The target was a response regulatory domain-containing protein from Alphaproteobacteria.

Target sequence: MSELLSGRRILVVEDEMLILMMVEGILEDLGCRSVTSAATVKKAVSLIESEFFDAATLDMNLGGDDSSSVADALLKSGVPFIFCTGNDRPEMREGFRDHIVLNKPFRDADLTTALTQLLT

Starting nanobody, numbered sequentially along the chain: EVQLVESGGRLVRTGGSLRLSCAASGFTFSTYRMGWFRQAPGKEREVVAAISINGDIAWHADFVKGRFTISRDNAKNTVYLQMNSLKPEDTAVYYCAARRPGGGYTPEGYQYWGQGTQVTVSS

Predicted structure:
Amino acid sequence: MSELLSGRRILVVEDEMLILMMVEGILEDLGCRSVTSAATVKKAVSLIESEFFDAATLDMNLGGDDSSSVADALLKSGVPFIFCTGNDRPEMREGFRDHIVLNKPFRDADLTTALTQLLT
Amino acid sequence: EVQLVESGGRLVRTGGSLRLSCAASGFTFSTYRMGWFRQAPGKEREVVAAISINGDIAWHADFVKGRFTISRDNAKNTVYLQMNSLKPEDTAVYYCAARRPGGGYTPEGYQYWGQGTQVTVSS
């Protein structure tokens, strides 16, 4: 498991710095050497459209902004992703009902399990 | 036009082995996560195994863990299921499928499907 993400390029879309640092640390512990972050919808969409990613984590709320357009960009680019949320089971639009959702705060094992499911 | 074509299903004795193959065409196979499902008579289709795009990560359902192994060969656009220590309970039609972006391990999470190959395990 320490090599789950070896050779993989991961985008983390998260505006809270402490959570971003925690996620980056977990990804590095899983062998990821290429973690790119975005704190805004605009930056995230720009990165998705200009760079290749194997997977992404997407906070459902980016500084009060709805992250739906980031989710749409990920789908269009074929990048698998998981949602992260600080709320209990938030309502999700129909197209994302079966998507993997992690409630913050989550443990290393929770993220590892979600990424295994996402990547397979 | 997208095609997934399973082969290798047949009648085998309990404890026997089989290898299923699924040949893919009409899409960029190497960018799709792939899985194997099975459906026994009167039961719902269920995921058996799933594999990452380059084949370095595999997931297997608990009921086949240690007995079945998914693999892929991107140069041949083919996904495989090695089935060992077969039991009568493994009798089913086996399907390969290409995973939908963002989908789960349920049938709704898969975009392209094969027609299936019958595996029958006799006592």
């Amino acid at each position: 498991m320490s090599e789950l993400l070896s050779g993989r390029r991961i985008l983390v879309v998260e505006d809270e710095m402490l959570i971003l640092m925690m996620v980056e640390g977990i990804l590095e512990d899983l062998g990821c050497r290429s973690v790119t972050s975005a704190a805004t919808v605009k930056k995230a969409v720009s990165l998705i459209e200009s760079e290749f990613f194997d997977a992404a984590t997407l906070d459902m709320n980016l500084g009060g902004d709805d992250s739906s357009s980031v989710a749409d960009a990920l789908l269009k680019s074929g990048v698998p992703f998981i949602f992260c949320t600080g709320n209990d089971r938030p309502e999700m639009r129909e197209g994302f009902r079966d998507h993997i959702v992690l409630n913050k705060p989550f443990r290393d094992a929770d993220l590892t399990t979600a990424l295994t499911q996402l990547l397979t | 036009e997208v095609q997934l074509v399973e082969s290798g299903g047949r009648l085998v004795r309990t404890g026997g082995s089989l290898r299923l193959s699924c040949a893919a065409s009409g899409f960029t196979f190497s960018t799709y996560r792939m899985g194997w499902f099975r459906q026994a008579p009167g039961k719902e289709r269920e995921v058996v195994a799933a594999i990452s795009i380059n084949g370095d990560i595999a997931w297997h359902a608990d009921f086949v863990k240690g007995r079945f192994t998914i693999s892929r060969d991107n140069a041949k656009n083919t996904v495989y299921l090695q089935m060992n220590s077969l039991k009568p309970e493994d009798t089913a039609v086996y399907y390969c499928a290409a995973r939908r972006p963002g989908g789960g391990y349920t049938p709704e999470g898969y975009q392209y499907w094969g027609q299936g190959t019958q595996v029958t395990v006799s006592s």

All structures and changes in binding reported here were computed, not measured.

In the first step, the predicted binding verdict on Y105A was steady, and the starting nanobody remained the parent sequence. In CDR3, Tyr105 had rested against target Gln117 and hydrogen-bonded to target Thr120, whereas alanine only grazed Gln117. The ring and its hydroxyl therefore seemed dispensable in this background.

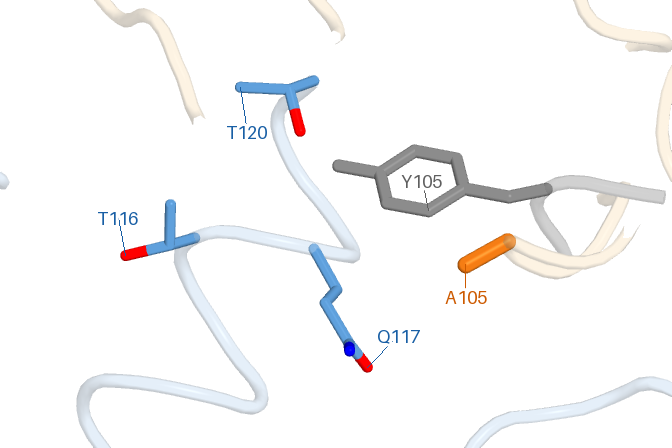
Y105A beside target Thr116, Gln117 and Thr120, with the old side chain gray, the new one orange and target residues blue. Only one of the repeated predictions is pictured each time, with dashes for its possible hydrogen bonds; some don't hold up in repeat predictions, and the text doesn't count them.

The G103K mutation raised predicted affinity and was carried forward. Gly103 in CDR3 had made no consistent contact, but the lysine lay against target Asp98. Added surface and a positive charge near an acidic residue may both have helped.

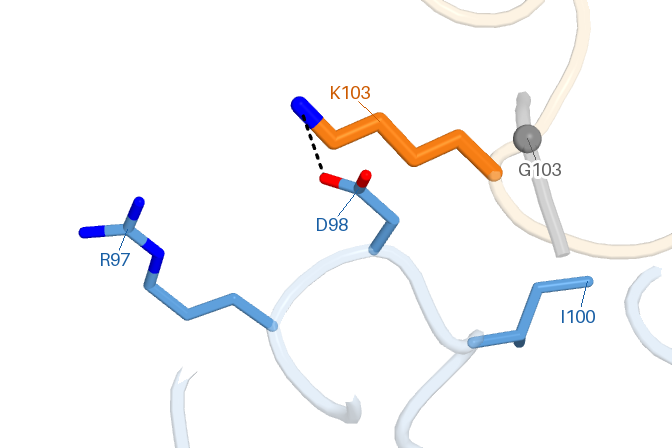
G103K near target Arg97, Asp98 and Ile100, with the old binder superposed on the new pose.

Built from the new parent sequence, the I51H variant was predicted to be a far weaker binder and was dropped. Ile51 in CDR2 had only brushed target Thr120, and the variant could not be placed reliably on the target. So marginal a contact did not explain the loss.

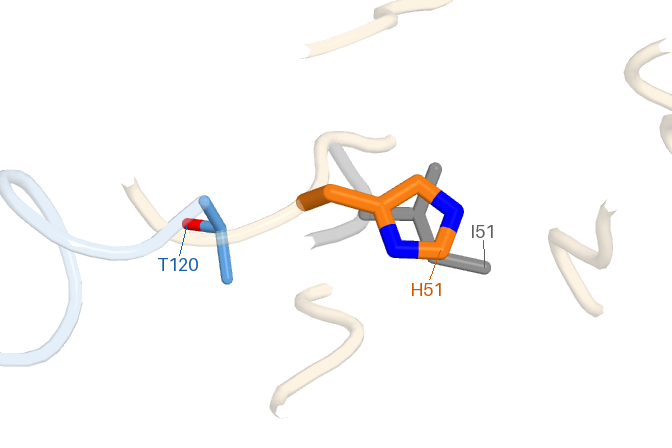
I51H overlaid on the earlier pose, with target Thr120.

Set against the parent sequence, I57V was a much weaker binder in the prediction and was discarded. Ile57 in CDR2 had nestled against target Leu4, Leu119 and Thr120, and valine gave no dependable binding mode. Although still hydrophobic, valine is one carbon smaller and may have failed to span this patch.

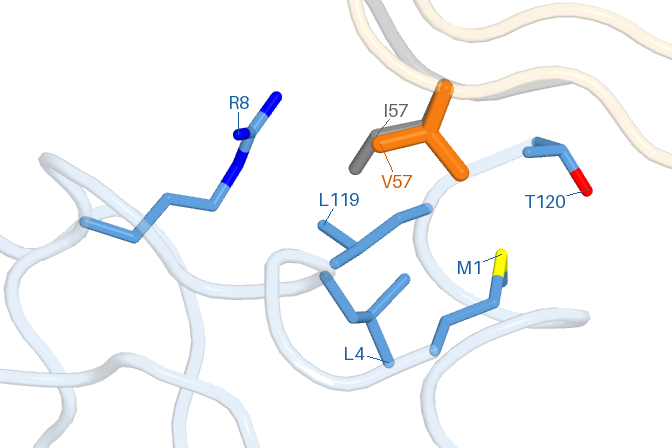
I57V overlaid on the earlier pose, among target Leu4, Arg8, Leu119 and Thr120.

For Y105D, the computed verdict was sharply worsened binding, so Tyr105 stayed. The tyrosine had contacted target Gln117 and Thr120, while the aspartate variant had no well-defined pose. Since alanine had been tolerated earlier, the likelier cause was the cost of partly burying a negative charge, rather than loss of the ring.

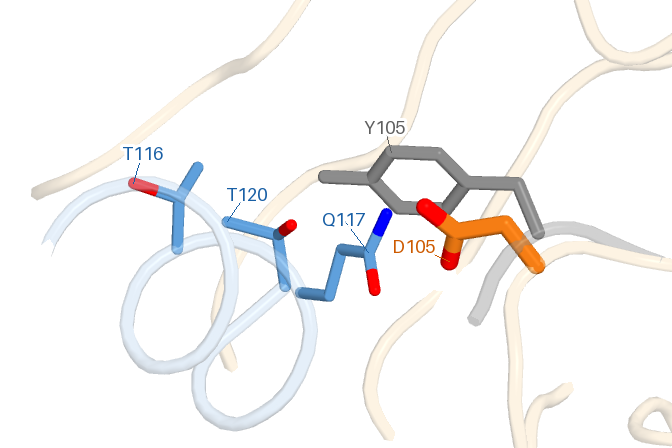
Y105D overlaid on the earlier pose, with target Thr116, Gln117 and Thr120.

The I51D mutation greatly lowered predicted affinity and was not kept. As with histidine, no trustworthy complex emerged, although Ile51 had scarcely reached target Thr120. Both results suggested that this hydrophobic side chain supported the nanobody's own fold beneath CDR2.

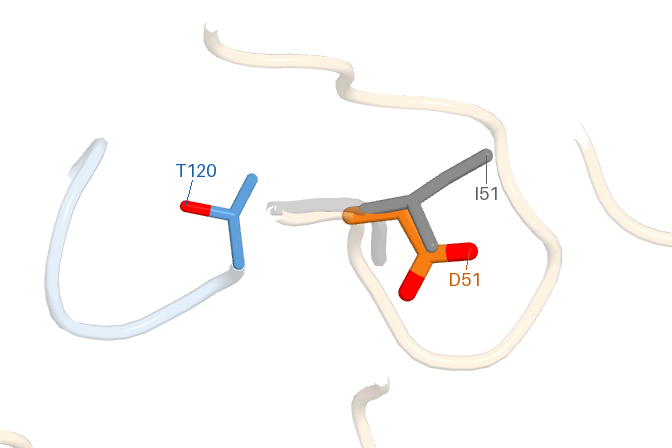
I51D overlaid on the earlier pose, with target Thr120.

The G104K variant was modelled as by far the stronger binder and became the parent sequence, retaining Lys103. Gly104 had only skimmed target Ile100 and Gln117. Lys104 lay along target Asp98, His99 and Ile100 and formed a backbone-to-backbone hydrogen bond with Asp98, while the backbone of binder Tyr105 gained a hydrogen bond to target Gln117. The long side chain plausibly filled unused space, and replacing a flexible glycine may have steadied CDR3.

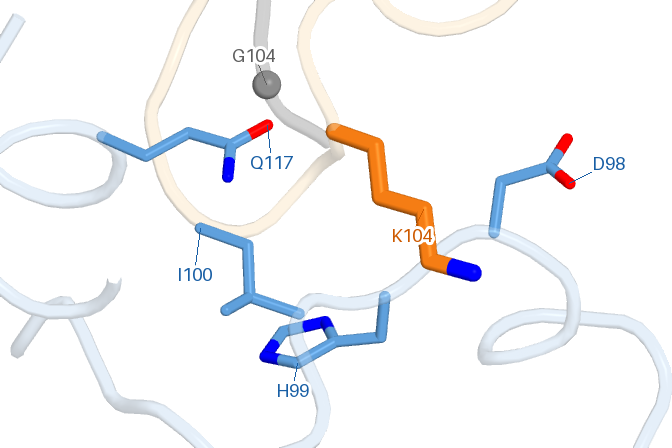
G104K with target Asp98, His99, Ile100 and Gln117.

Compared with that parent sequence, G102Y was expected to bind far more weakly and was rejected. The backbone of binder Gly102 had hydrogen-bonded to target His99 and to the backbone of Ile100; tyrosine merely grazed target Leu75. Binder Arg33 and Lys103 also lost hydrogen bonds to the target backbone at Leu119 and Gly95, respectively, and Lys104 lost contact with His99. The close approach of the two loops probably left no room for a ring.

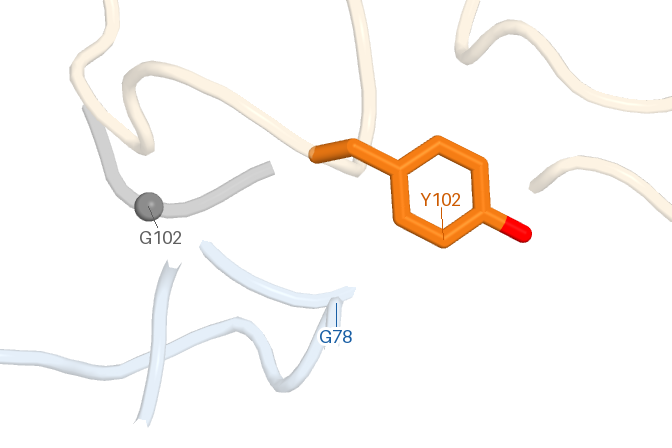
G102Y with target Gly78, the old binder superposed on the new pose.

The verdict on R33P was improved predicted binding, and the mutation joined the parent sequence. Arg33 in CDR1 had hydrogen-bonded to the backbone of target Leu118 and Leu119 and leaned on Leu119 and Thr120. Proline kept only the Thr120 contact, but binder Arg99 now also met Thr120. A compact, rigid residue may have allowed a fit that outweighed the lost hydrogen bonds.

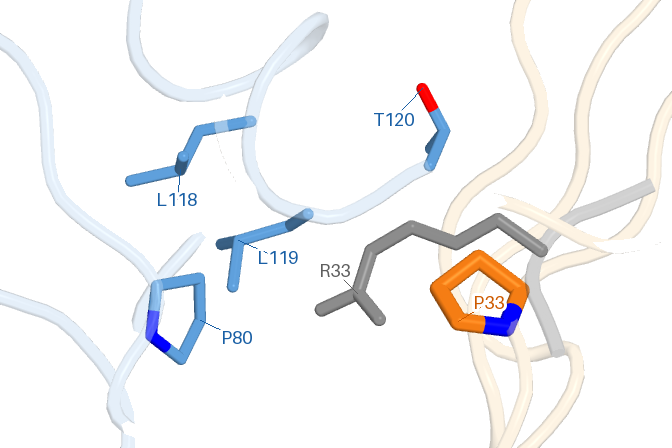
R33P with target Pro80, Leu118, Leu119 and Thr120.

Introducing A50H reduced computed affinity severely, and alanine was retained. Ala50 in CDR2 had sat directly against target Thr120, whereas the histidine variant found no convincing placement. An imidazole ring was presumably too large for a space suited to a methyl group.

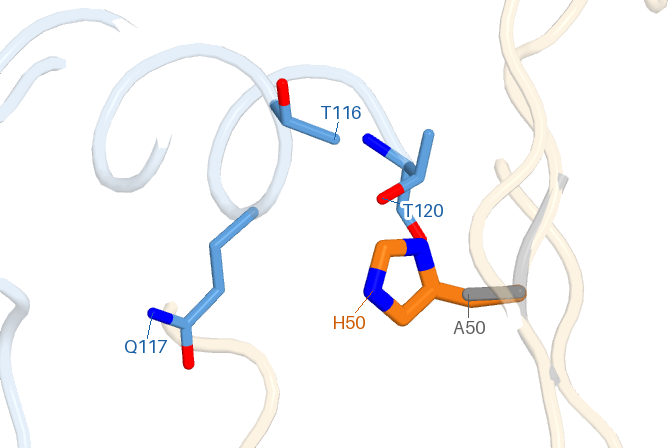
A50H overlaid on the earlier pose, with target Thr116, Gln117 and Thr120.

The P101R variant was predicted to bind neither more strongly nor more weakly, leaving the parent sequence unchanged. Both proline and arginine at this CDR3 position touched target Pro80. The aliphatic part of arginine may have substituted for the proline ring, with no evident benefit from the charge.

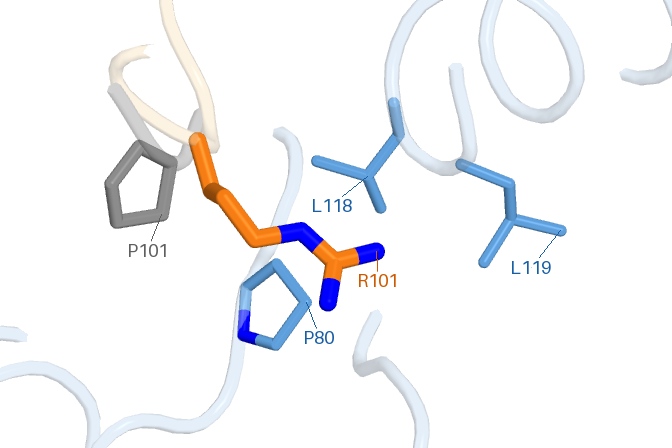
P101R with target Pro80, Leu118 and Leu119.

Relative to the parent sequence, R99T was a far weaker binder in the model and was set aside. Arg99 in CDR3 had hydrogen-bonded to the backbone of target Gln117 and pressed against Thr120. Threonine yielded no reliable pose and was probably too short to make either contact.

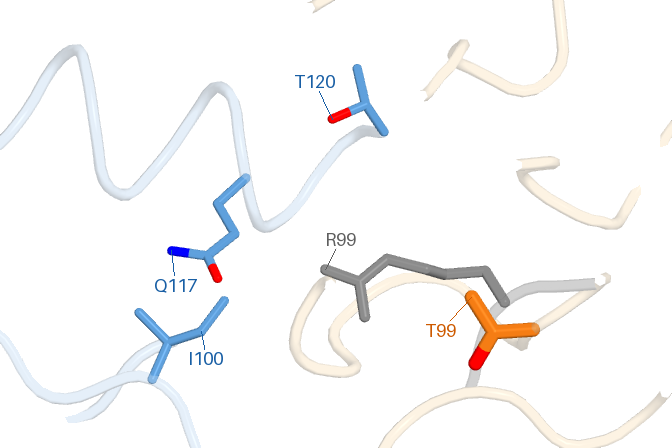
R99T overlaid on the earlier pose, with target Ile100, Gln117 and Thr120.

With P33S, predicted binding worsened greatly, so Pro33 remained. Serine still touched target Thr120, but binder Arg99 no longer did. Binder Gly102 also exchanged its hydrogen bonds to target His99 and Ile100 for one to the Leu118 backbone, suggesting that CDR3 had shifted. Small size alone apparently could not reproduce the effect of proline's rigid, nonpolar ring.

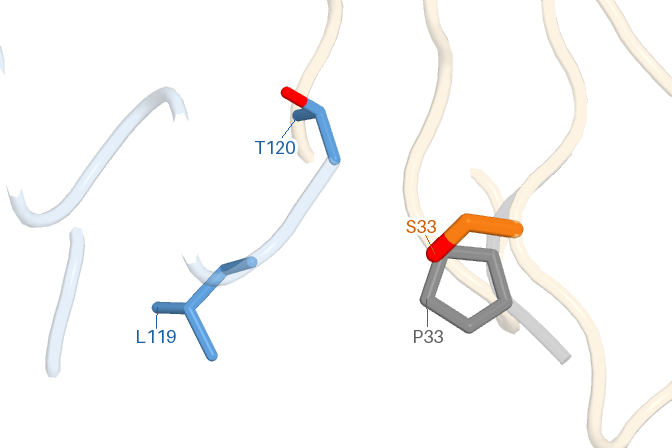
P33S with target Leu119 and Thr120.

The I57F mutation lowered predicted affinity and was not adopted. In this parent sequence, Ile57 had contacted target Leu4, Arg8, Leu119 and Thr120. Phenylalanine kept Leu4 but traded the others for Met1 and Thr116, and binder Arg99 lost its contact with Thr120. Together with the valine result, this implied that shape mattered here as well as hydrophobicity.

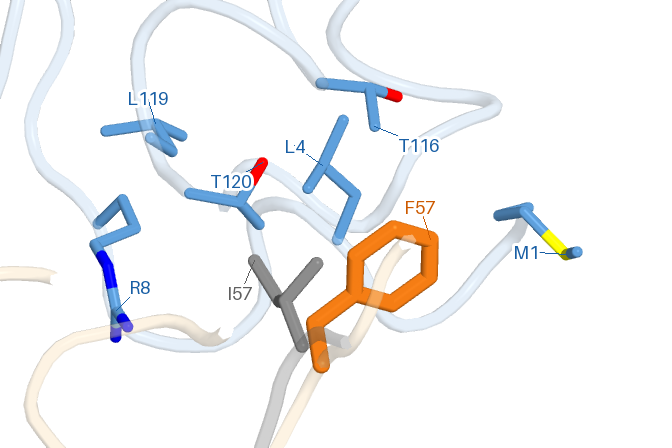
I57F among target Met1, Leu4, Arg8, Thr116, Leu119 and Thr120.

Made from the same parent sequence, K103V was computed to be much the weaker binder and was discarded. Lys103 had touched target Asp98 and hydrogen-bonded to the backbone of Gly95. Valine preserved only the Asp98 contact, and binder Lys104 came away from target Ile100. As glycine had also fared worse than lysine, reach and a charged hydrogen-bond donor seemed to matter.

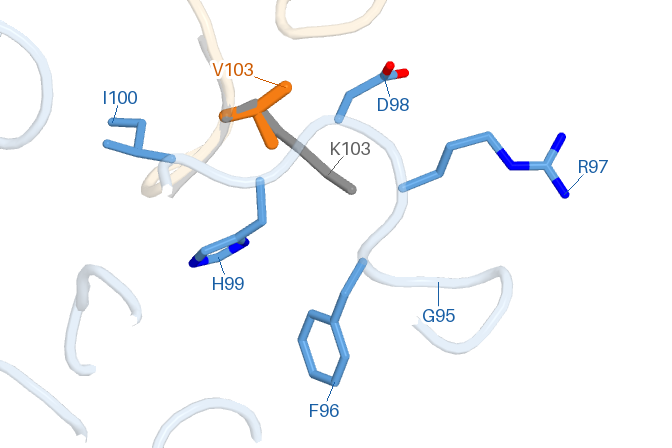
K103V beside the target segment from Gly95 to Ile100.

The best design overall combined R33P, G103K and G104K. It had a confidently modelled interface and was predicted to bind far better than the starting nanobody.

Its sequence: EVQLVESGGRLVRTGGSLRLSCAASGFTFSTYPMGWFRQAPGKEREVVAAISINGDIAWHADFVKGRFTISRDNAKNTVYLQMNSLKPEDTAVYYCAARRPGKKYTPEGYQYWGQGTQVTVSS

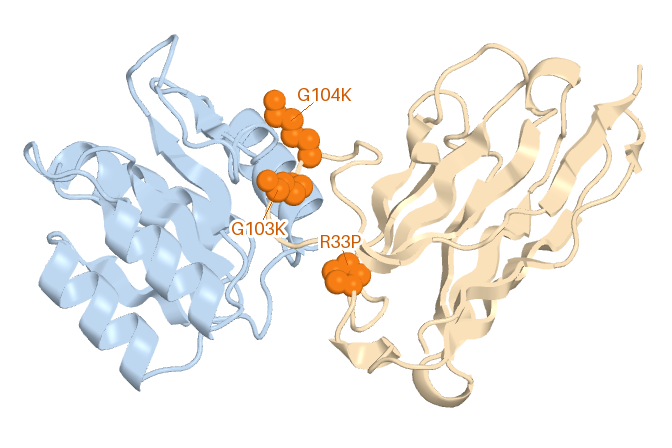
The whole final complex, with the target pale blue, the binder pale orange and side chains differing from the start as orange spheres.

Taken together, the predictions favored a binder that engaged two parts of the target. Along the target loop from Gly95 to Ile100, they favored glycine at binder position 102 for close backbone hydrogen bonding, followed by long, positively charged lysines at 103 and 104. Around the target's terminal helix and Thr120, they favored a rigid Pro33, a small Ala50, a long hydrogen-bonding Arg99, and an Ile57 shaped to bridge across to target Leu4. The final model also included a salt bridge from binder Asp56 to target Arg8, binder Trp59 against target Thr116, and a possibly repulsive approach of binder Glu108 to target Asp98, although these binder positions were not varied.

Binder position 101 tolerated arginine, and 105 tolerated alanine in the starting background. The changes the predictions disfavored were bulky rings at 50 or 102, valine or phenylalanine at 57, serine at 33, short side chains at 99 or 103, a negative charge at 105, and polar replacements for Ile51.